# Notebook: a minibinder for a NUDIX hydrolase from *Staphylococcus capitis*

One aspartate stands out on the chosen face of this target: an acidic residue on a strand whose neighbours are mostly greasy. The target is a NUDIX hydrolase from *Staphylococcus capitis*, and the chain used here may be one domain of it. The binder is a 92-residue minibinder. Every structure and every verdict on binding below is computed; nothing has been measured.

Target sequence: MILQKTNLIPIFDRNFKNILMCKRINPPFKNMYNLIGGKVEESESIKSSVYREMLEDISLTCDDVILHPIMDITYYQDKKQIYVYSGILNKKIYTTCKL

Starting design: GEIVVRADDDPVDRLVDLADRAPPVEERPDAEDDDIVYVEAADEPPSEEDLVALKALGAVLEERLRRRGKDPSRVVELFRRALKAAQSGPDQ

A model of the two together, with the target as the first chain:
Amino acid sequence: MILQKTNLIPIFDRNFKNILMCKRINPPFKNMYNLIGGKVEESESIKSSVYREMLEDISLTCDDVILHPIMDITYYQDKKQIYVYSGILNKKIYTTCKL
Amino acid sequence: GEIVVRADDDPVDRLVDLADRAPPVEERPDAEDDDIVYVEAADEPPSEEDLVALKALGAVLEERLRRRGKDPSRVVELFRRALKAAQSGPDQ
């Protein structure tokens, strides 16, 4: 069975008040929020993929957030595996999920 | 869908500690204003699997708080709002 590998990267602020998300700016989903994450490329480790997605999606690096593996989730019906990494924002960057 | 969860207890427990010790939302009078990072999102919305994965994390945190005899309502509400915000489409 070939599983598509993806990642998901919930990042919390130090007060556990917010979870960091991207706000969509283009139609058709303008003003809706997206989770941080994406596909794991064949040439990269899971760990490198989560830092790459964090940089691509929200322009944060390991200086801003240290990511740790939290859980792995396998969806056999959909042939998908999700690697969840999470972290706490190390410095005051004013990013928020508008809920 | 079958979910196989392998958790690293130390990072999970750190998140639980943070949630347990977090001040009430009203305690901070906005001295540290929230910002939204505006980026061009990928063309694809979050998958249903990603939403279930986020829900699973919330459930683990809730269970750990309940095991400690602590109120999980902040975790439950934060993840409920995050899941609602992440769902695509006009109605939630």
């Amino acid at each position: 069975m070939i599983l598509q590998k993806t990642n998901l990267i919930p990042i919390f602020d130090r007060n556990f008040k917010n979870i960091l998300m991207c706000k969509r700016i283009n139609p058709p989903f303008k003003n809706m929020y997206n989770l941080i994450g994406g596909k794991v490329e064949e040439s990269e480790s899971i760990k490198s993929s989560v830092y790459r997605e964090m940089l691509e999606d929200i322009s944060l690096t390991c200086d801003d957030v240290i990511l740790h593996p939290i859980m792995d989730i396998t969806y056999y019906q959909d042939k998908k595996q999700i690697y969840v990494y999470s972290g706490i924002l190390n410095k005051k960057i004013y990013t928020t999920c508008k809920l | 869908g079958e979910i196989v969860v392998r958790a690293d207890d130390d990072p999970v427990d750190r998140l639980v500690d943070l949630a347990d010790r977090a001040p009430p939302v009203e305690e901070r009078p906005d001295a540290e204003d929230d910002d939204i990072v505006y980026v061009e999102a990928a063309d694809e919305p979050p998958s249903e699997e990603d939403l279930v994965a986020l829900k699973a994390l919330g459930a683990v945190l809730e269970e750990r708080l309940r095991r400690r005899g602590k109120d999980p309502s902040r975790v439950v509400e934060l993840f409920r709002r995050a899941l609602k915000a992440a769902q695509s489409g006009p109605d939630q």

That aspartate is the target's D72. In the starting design, the binder's first strand runs alongside it: R6 forms a salt bridge with D72, and D8 shares a backbone hydrogen bond with the target's I70. Binder helix 1 faces the target's F12, F16 and I88, helix 2 covers L35, Y75 and K80, and helix 3 returns to F12 and F16. A long loop between helices 1 and 2 follows the target from Y33 to R24. The starting design is the first template.

## 1. V4L + R14K + L54Y + A85Q

The variant carrying V4L, R14K, L54Y and A85Q is predicted to bind about as well as the template, which stays in place. On strand 1, L4 still rests against the target's Y76 and gains a backbone hydrogen bond with T74. On helix 2, Y54 keeps L54's contact with the target's L35 and extends to L8, P10 and I19. Q85 holds A85's place on M21 and Y33, while K14 finds no lasting partner. The contacts alone don't explain why the broader reach of Y54 brings no predicted gain.

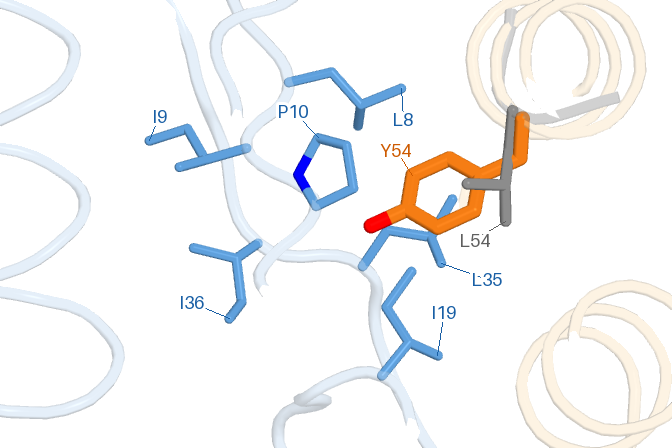
Close-up of L54Y, with the old side chain in gray, the new one in orange and target residues including L8, P10, I19 and L35 in blue. Dashes in these pictures mark polar contacts in a single prediction; only those that persist from model to model count as bonds in the text.

## 2. I36L + E40A + E44R + D50T

With I36L, E40A, E44R and D50T, the modelled interface improves, and this variant becomes the template. In the long loop, E44 offered only a backbone hydrogen bond to the target's R24. R44 keeps that bond, and its side chain adds a hydrogen bond to the backbone of G37 and a salt bridge with D57. A40 moves from I25 to C22, and L36 gives up I36's packing on Y33 for lighter contacts. On helix 2, T50 leaves L8 for N34 and L35, with a side-chain hydrogen bond to L35's backbone. Opposite charges at R44 and D57 probably help, but the four mutations arrive together.

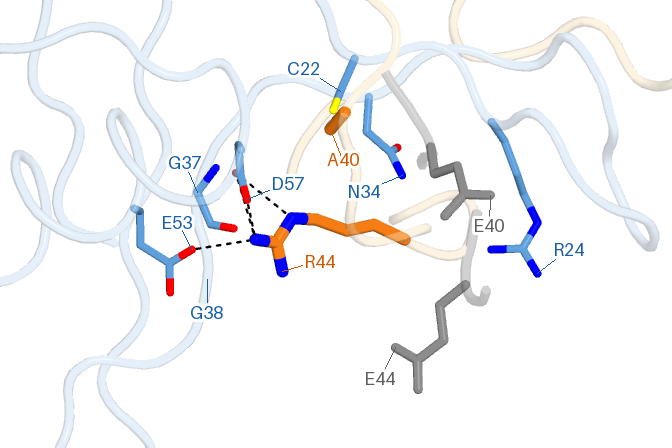
Close-up of E40A and E44R, the old binder laid onto the new pose, with target residues including C22, R24, G37 and D57.

## 3. R6H

R6H, made alone, leaves predicted binding roughly unchanged, so the template stands. R6 sits on strand 1, where it packs against the target's D72 and forms a salt bridge with it. H6 loses both side-chain contacts but keeps the backbone hydrogen bond with D72. The inference is that strand pairing counts for more here than the side chain's charge.

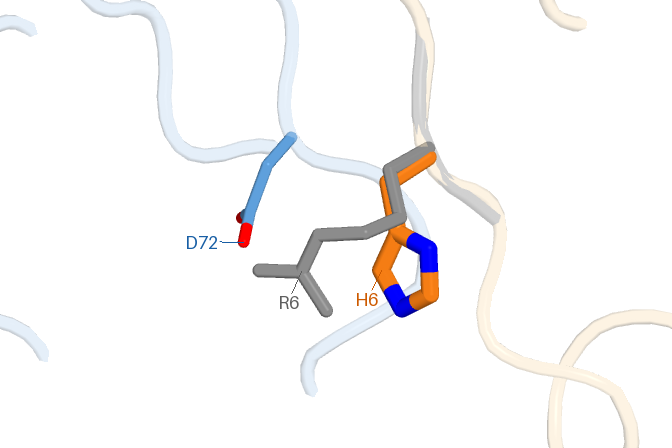
Close-up of R6H beside the target's D72.

## 4. D8E + A19P + E32M + A56F

Combining D8E, A19P, E32M and A56F gives a variant expected to be a weaker binder, and the template is kept. E8 on strand 1 remains acidic; it keeps the backbone bond with the target's I70 and also touches P69. P19 on helix 1 loses A19's contact with F16, and nearby L15 and L18 pull away from F12 and F16 respectively. F56 on helix 2 stays on M71, as A56 did, while M32 in the loop merely grazes Y94. Proline fits poorly within a helix, which may have disturbed helix 1, though the set doesn't isolate it.

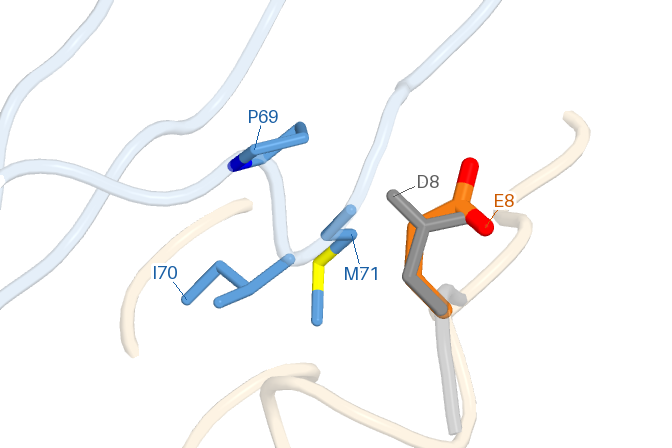
Close-up of D8E with the target's P69, I70 and M71.

## 5. L15G + D34P + V39L + R44Y

L15G, D34P, V39L and R44Y together make the modelled interface deteriorate sharply; the template does not change. On helix 1, L15 covered the target's F12, I70 and I88, and G15 covers none of them. In the loop, P34 drops D34's salt bridge with K17, and L39 trades firm contacts with I25 and C97 for slight ones with K23 and T96. Y44 retains the backbone bond to R24 and packs on N34, but the salt bridge with D57 is gone. Glycine has no side chain to cover a greasy patch, a likely part of the loss, though not a proven one.

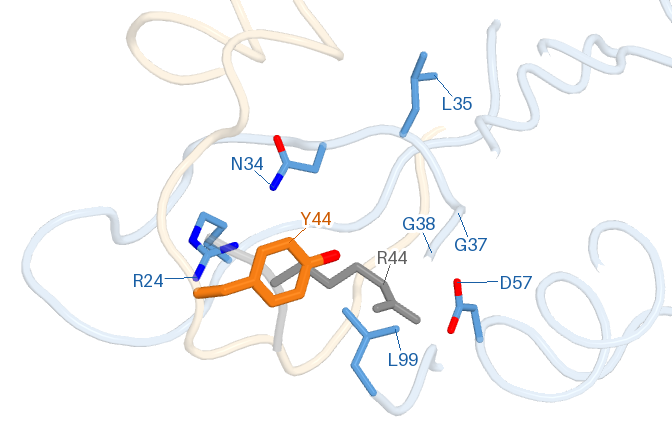
Close-up of R44Y with target residues including R24, N34, G37 and D57.

## 6. D30E + R74A + A86G + Q87H

For the variant with D30E, R74A, A86G and Q87H, predicted binding is level with the template, which is retained. R74 on helix 3 made a side-chain hydrogen bond to the backbone of the target's N15 and packed on F16; A74 only skims F16. G86 and H87, near the end of that helix, touch M32 and Y33 as lightly as the residues they replace. E30, in the loop, meets nothing, just like D30. The polar contact at N15 may therefore be worth little.

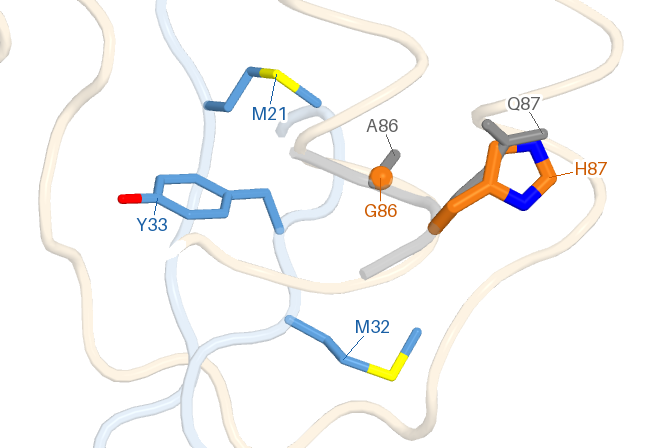
Close-up of A86G and Q87H with the target's M21, M32 and Y33.

## 7. D33Y + V37S + E48K + A53W

D33Y, V37S, E48K and A53W yield a variant predicted to be a weaker binder than the template, which remains. A53 on helix 2 lightly touched the target's L8, L35, I73 and V84; W53 packs firmly on all four and on I82. K48 has only slight contact with Y75 and D78. In the loop, S37 swaps V37's faint contacts for one with L20, and Y33 touches nothing. Elsewhere, L15 loses I70 and P46 loses M32. Tryptophan's bulk may strain a close fit, although the other three mutations could share the blame.

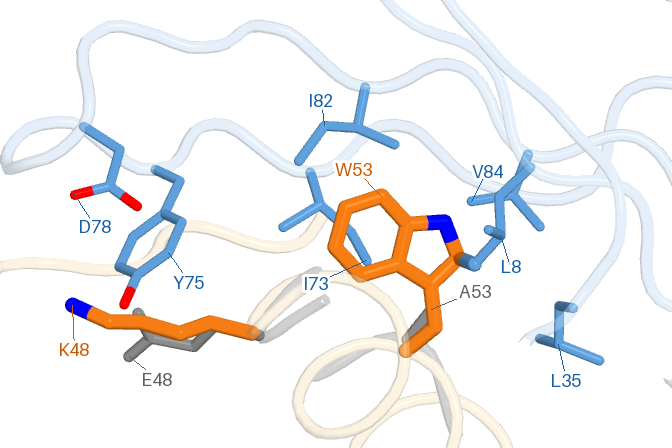
Close-up of A53W and E48K with target residues including L8, I73, Y75, D78 and V84.

## 8. L18I + D35S + E48D + L57F

Little separates the variant bearing L18I, D35S, E48D and L57F from the template in predicted binding, and the template carries on. F57 on helix 2 keeps all of L57's partners on the target, P10, F12, I70 and M71, and adds S86. On helix 1, I18 holds I88 but lets go of R14 and F16, while P11 and V12 both lose I70. D48 now sits close to the like-charged D78, and S35 in the loop makes no contact. Greasy gains at one site and losses at another may simply cancel.

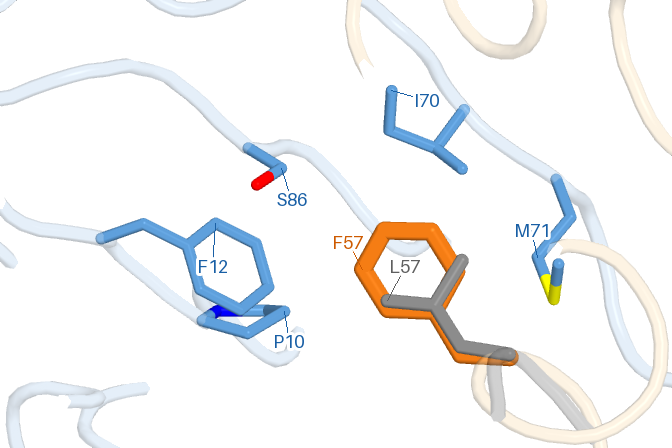
Close-up of L57F with the target's P10, F12, I70, M71 and S86.

## 9. D8V

The single mutation D8V gives a variant expected to be a stronger binder, and it becomes the template. D8 lies on strand 1, bonded through its backbone to the target's I70 and packed against that residue. V8 keeps both contacts and adds P69. D43 also gains a backbone hydrogen bond to R24, although L15 loses I70. Because nothing else was mutated, the predicted gain belongs to this position; the likely reason is that an uncharged, greasy side chain suits P69 and I70 better than an acid does.

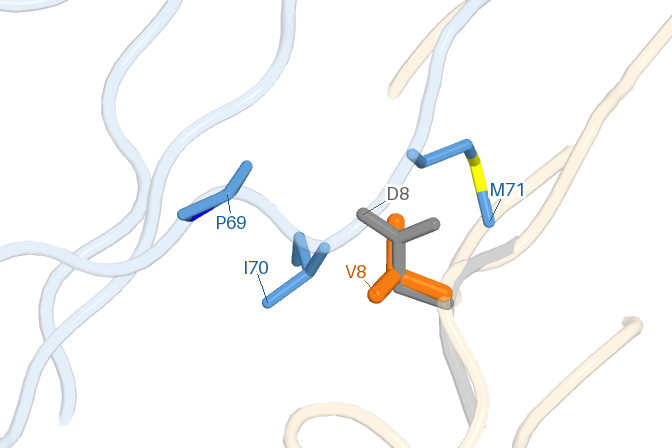
Close-up of D8V with the target's P69, I70 and M71.

## 10. R14E + A19I + Y38A + A53V

Adding R14E, A19I, Y38A and A53V leaves the modelled interface about as good as before, so the template holds. E14 on helix 1 loses R14's hydrogen bond to the target's H68, while I19 stays on F16 as A19 did. In the loop, A38 gives up Y38's backbone bond with M21 and its packing on L20, resting instead on K23 and Y33. V53 on helix 2 turns A53's light touches into firm packing on L8, L35, I73, I82 and V84. Added greasy contact may be offsetting the lost hydrogen bonds.

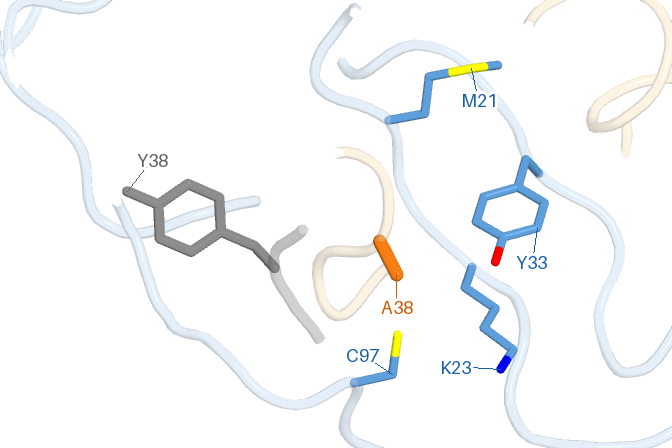
Close-up of Y38A, the old binder laid onto the new pose, with the target's M21, K23, Y33 and C97.

## 11. E32D + L54H + A85G + A86N

E32D, L54H, A85G and A86N, taken together, are predicted to weaken binding severely, and the template is unchanged. H54 on helix 2 still packs on the target's L35 and adds M21. On helix 3, A85 paired with Y33 through the backbone and packed on it; G85 keeps only faint contact. N86 partly compensates with a side-chain hydrogen bond to Y33's backbone. D32 in the loop is idle, as E32 was. Further off, V5 loses M71 and T50 loses its bond to L35. Glycine's flexibility may loosen the end of helix 3, but its share cannot be separated.

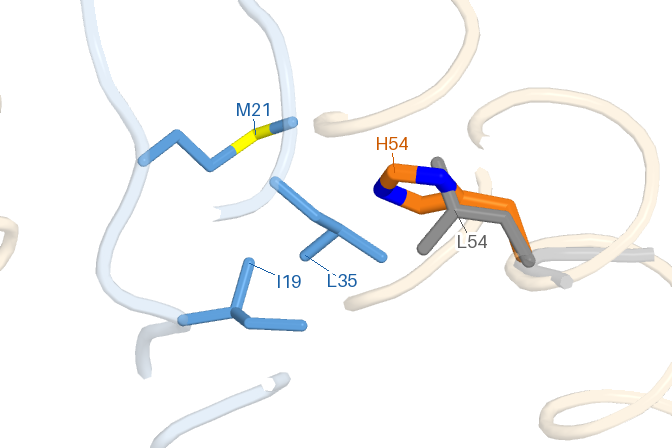
Close-up of L54H with the target's I19, M21 and L35.

## 12. V8M + R14F + R44E + A82G

The variant with V8M, R14F, R44E and A82G comes out roughly equal to the template in predicted binding, and the template stays. M8 on strand 1 keeps V8's contacts with the target's P69 and I70 and reaches M71. F14 on helix 1 exchanges the hydrogen bond to H68 for packing on I88. In the loop, E44 keeps its backbone bond to R24 but loses the salt bridge with D57, an acid that it cannot attract. G82 on helix 3 just brushes M21. The greasy gains may hide a cost at E44.

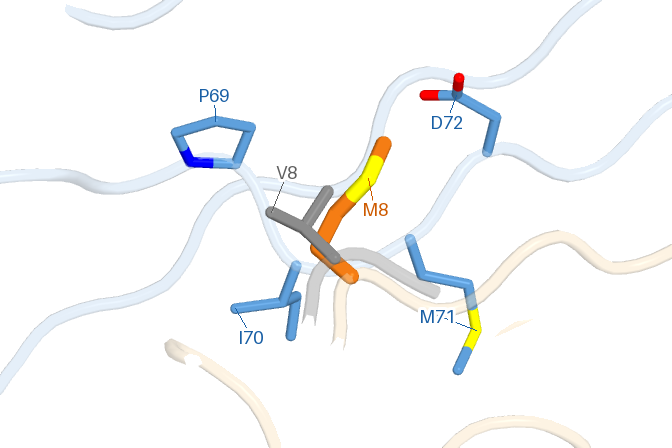
Close-up of V8M with the target's P69, I70, M71 and D72.

## 13. R6K + P29R + V37I + L57I

R6K, P29R, V37I and L57I produce no clear change in the modelled interface, and the template is kept. K6 on strand 1 holds the backbone bond with the target's D72 but not the salt bridge. I57 on helix 2 stays on P10, I70 and M71 and loses F12. In the loop, I37 shifts from Y33 to L20, and R29 reaches no partner. Positions 6, 37 and 57 each keep their chemical character, which may be why so little changes.

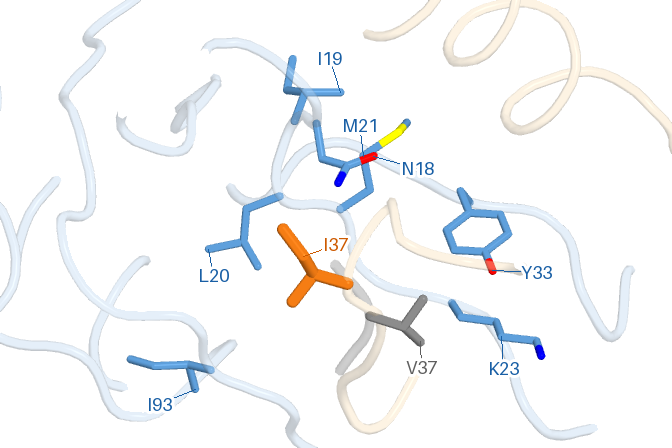
Close-up of V37I with target residues including L20, M21, K23 and Y33.

## 14. V8Y + L18R + A19I + A42S

With V8Y, L18R, A19I and A42S, the variant is expected to be a stronger binder and takes over as the template. Y8 on strand 1 keeps the backbone bond with the target's I70 and the packing on P69 and I70, then adds M71, D72 and a hydrogen bond to D72. On helix 1, R18 stays on F16 and I88 but leaves R14, I19 remains on F16, and L15 gains both F16 and I70. S42 in the loop lightly touches C22 through I25. Tyrosine is both aromatic and polar, which plausibly suits greasy residues beside an acid, yet no single mutation can claim the gain.

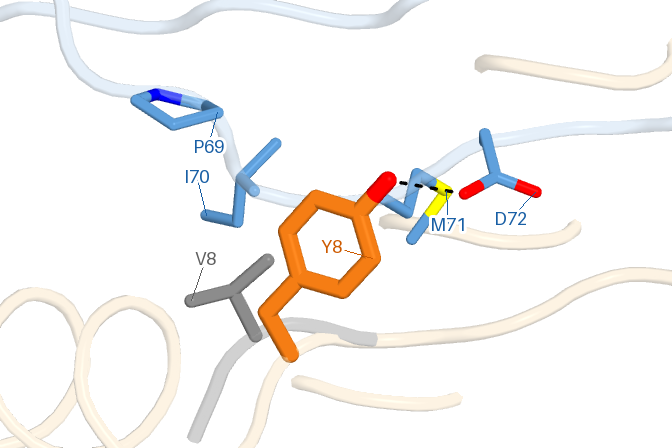
Close-up of V8Y with the target's P69, I70, M71 and D72.

## 15. R6Y + I19E + A53H + D91N

R6Y, I19E, A53H and D91N lead to a far weaker predicted binder, leaving the template as it was. On helix 1, E19 abandons I19's packing on the target's F16. Y6 on strand 1 keeps its backbone bond with D72 but loses the salt bridge. H53 on helix 2 packs on L8, I73 and Y75 and forms a hydrogen bond to Y75, while N91 near the C-terminus loses D91's contact with K30. E2 also drops its backbone bond with Y76. A charged glutamate is a poor match for aromatic F16, one probable cause among four mutations.

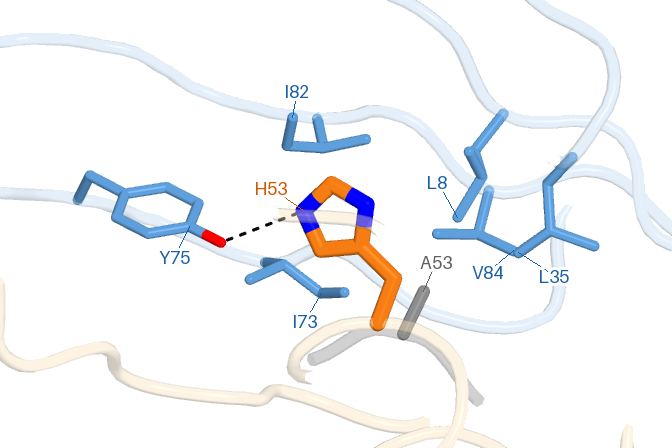
Close-up of A53H with target residues including L8, I73, Y75 and V84.

## 16. V4I + Y8L + Y38R + E49A

Predicted binding stays about the same with V4I, Y8L, Y38R and E49A, and so does the template. I4 reproduces V4's contacts with the target's T74 and Y76. L8, also on strand 1, keeps P69, I70 and the backbone bond but loses M71, D72 and the tyrosine's hydrogen bond. R38 in the loop leaves I58 and C97 for a slight touch on M21. A49 on helix 2 gives up E49's salt bridge with K80 and its packing on Y75. These losses would suggest a weaker variant, and the contacts don't explain why none is predicted.

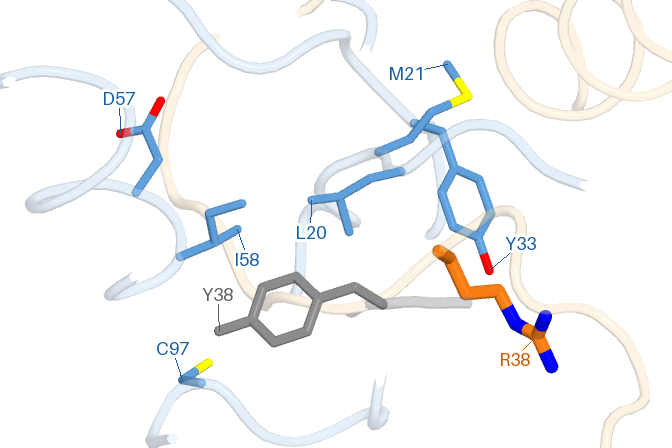
Close-up of Y38R with target residues including M21, I58 and C97.

## 17. D35N + A40L + A56H + Q87N

The modelled interface is essentially unmoved by D35N, A40L, A56H and Q87N, and the template remains. L40 in the loop packs firmly on the target's C22, where A40 lightly touched C22, K23 and D57. H56 on helix 2 stays on M71, as A56 did. N35 and N87 repeat the faint contacts of D35 and Q87 with N18 and M32. A7 loses M71, while S42 gains a backbone bond to R24. These small exchanges seem to balance.

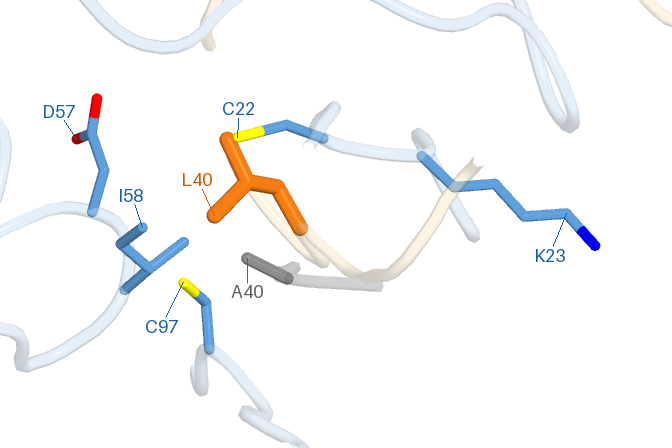
Close-up of A40L with target residues including C22, K23 and D57.

## 18. A41E

A41E, a lone mutation, gives a variant predicted to match the template, which is not replaced. A41 sits in the long loop against the target's I25, and E41 packs on the same residue. The only other difference is that Y38 loses C97. The longer, acidic side chain finds no new partner, which probably explains the flat result.

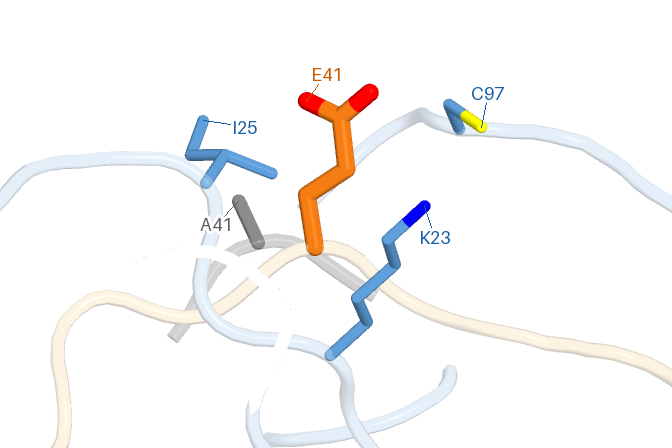
Close-up of A41E with the target's K23, I25 and C97.

## The best design

The best design is the variant from trial 14. It differs from the starting design by D8Y, L18R, A19I, I36L, E40A, A42S, E44R and D50T, and is predicted to be a far stronger binder than that start.

Final design: GEIVVRAYDDPVDRLVDRIDRAPPVEERPDAEDDDLVYVAASDRPPSEETLVALKALGAVLEERLRRRGKDPSRVVELFRRALKAAQSGPDQ

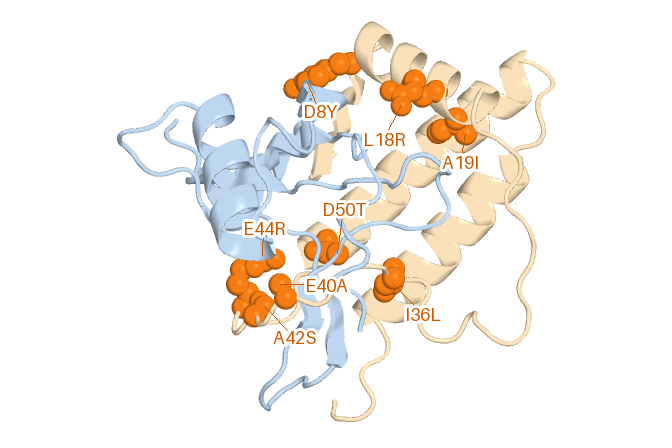
The whole final complex, target in pale blue and binder in pale orange, with the side chains that differ from the start as orange spheres.

## What this target wants from a binder

The predictions favor a binder strand that pairs with the target's I70, D72 and T74. Position 8 is the clearest lesson: beside P69 and I70 it should be uncharged and greasy or aromatic. Valine beats aspartate on its own; tyrosine arrives with a further gain, but leucine later does about as well in a mixed set. At position 6, the backbone bond persists in every variant, and the salt bridge with D72 appears dispensable, since histidine alone costs nothing clear.

Helix 1 should offer greasy cover to F12, F16, I70 and I88. Leucine at 15 and alanine or isoleucine at 19 fit that need; glycine at 15, and proline or glutamate at 19, appear only in variants that lose. Position 18 accepts leucine, isoleucine or arginine.

On helix 2, position 57 accepts leucine, isoleucine or phenylalanine against P10 and M71. Position 53 faces greasy residues but seems to want a small side chain: alanine or valine holds, while tryptophan and histidine occur in weaker sets. Near D57, arginine at 44 is sensible but unproven, because glutamate there came out level in company.

What to avoid, then, is an acid against P69, I70 or F16, a glycine where a side chain covers greasy surface, and the assumption that more contact means better binding. Where mutations were made together, these remain leads to test one at a time.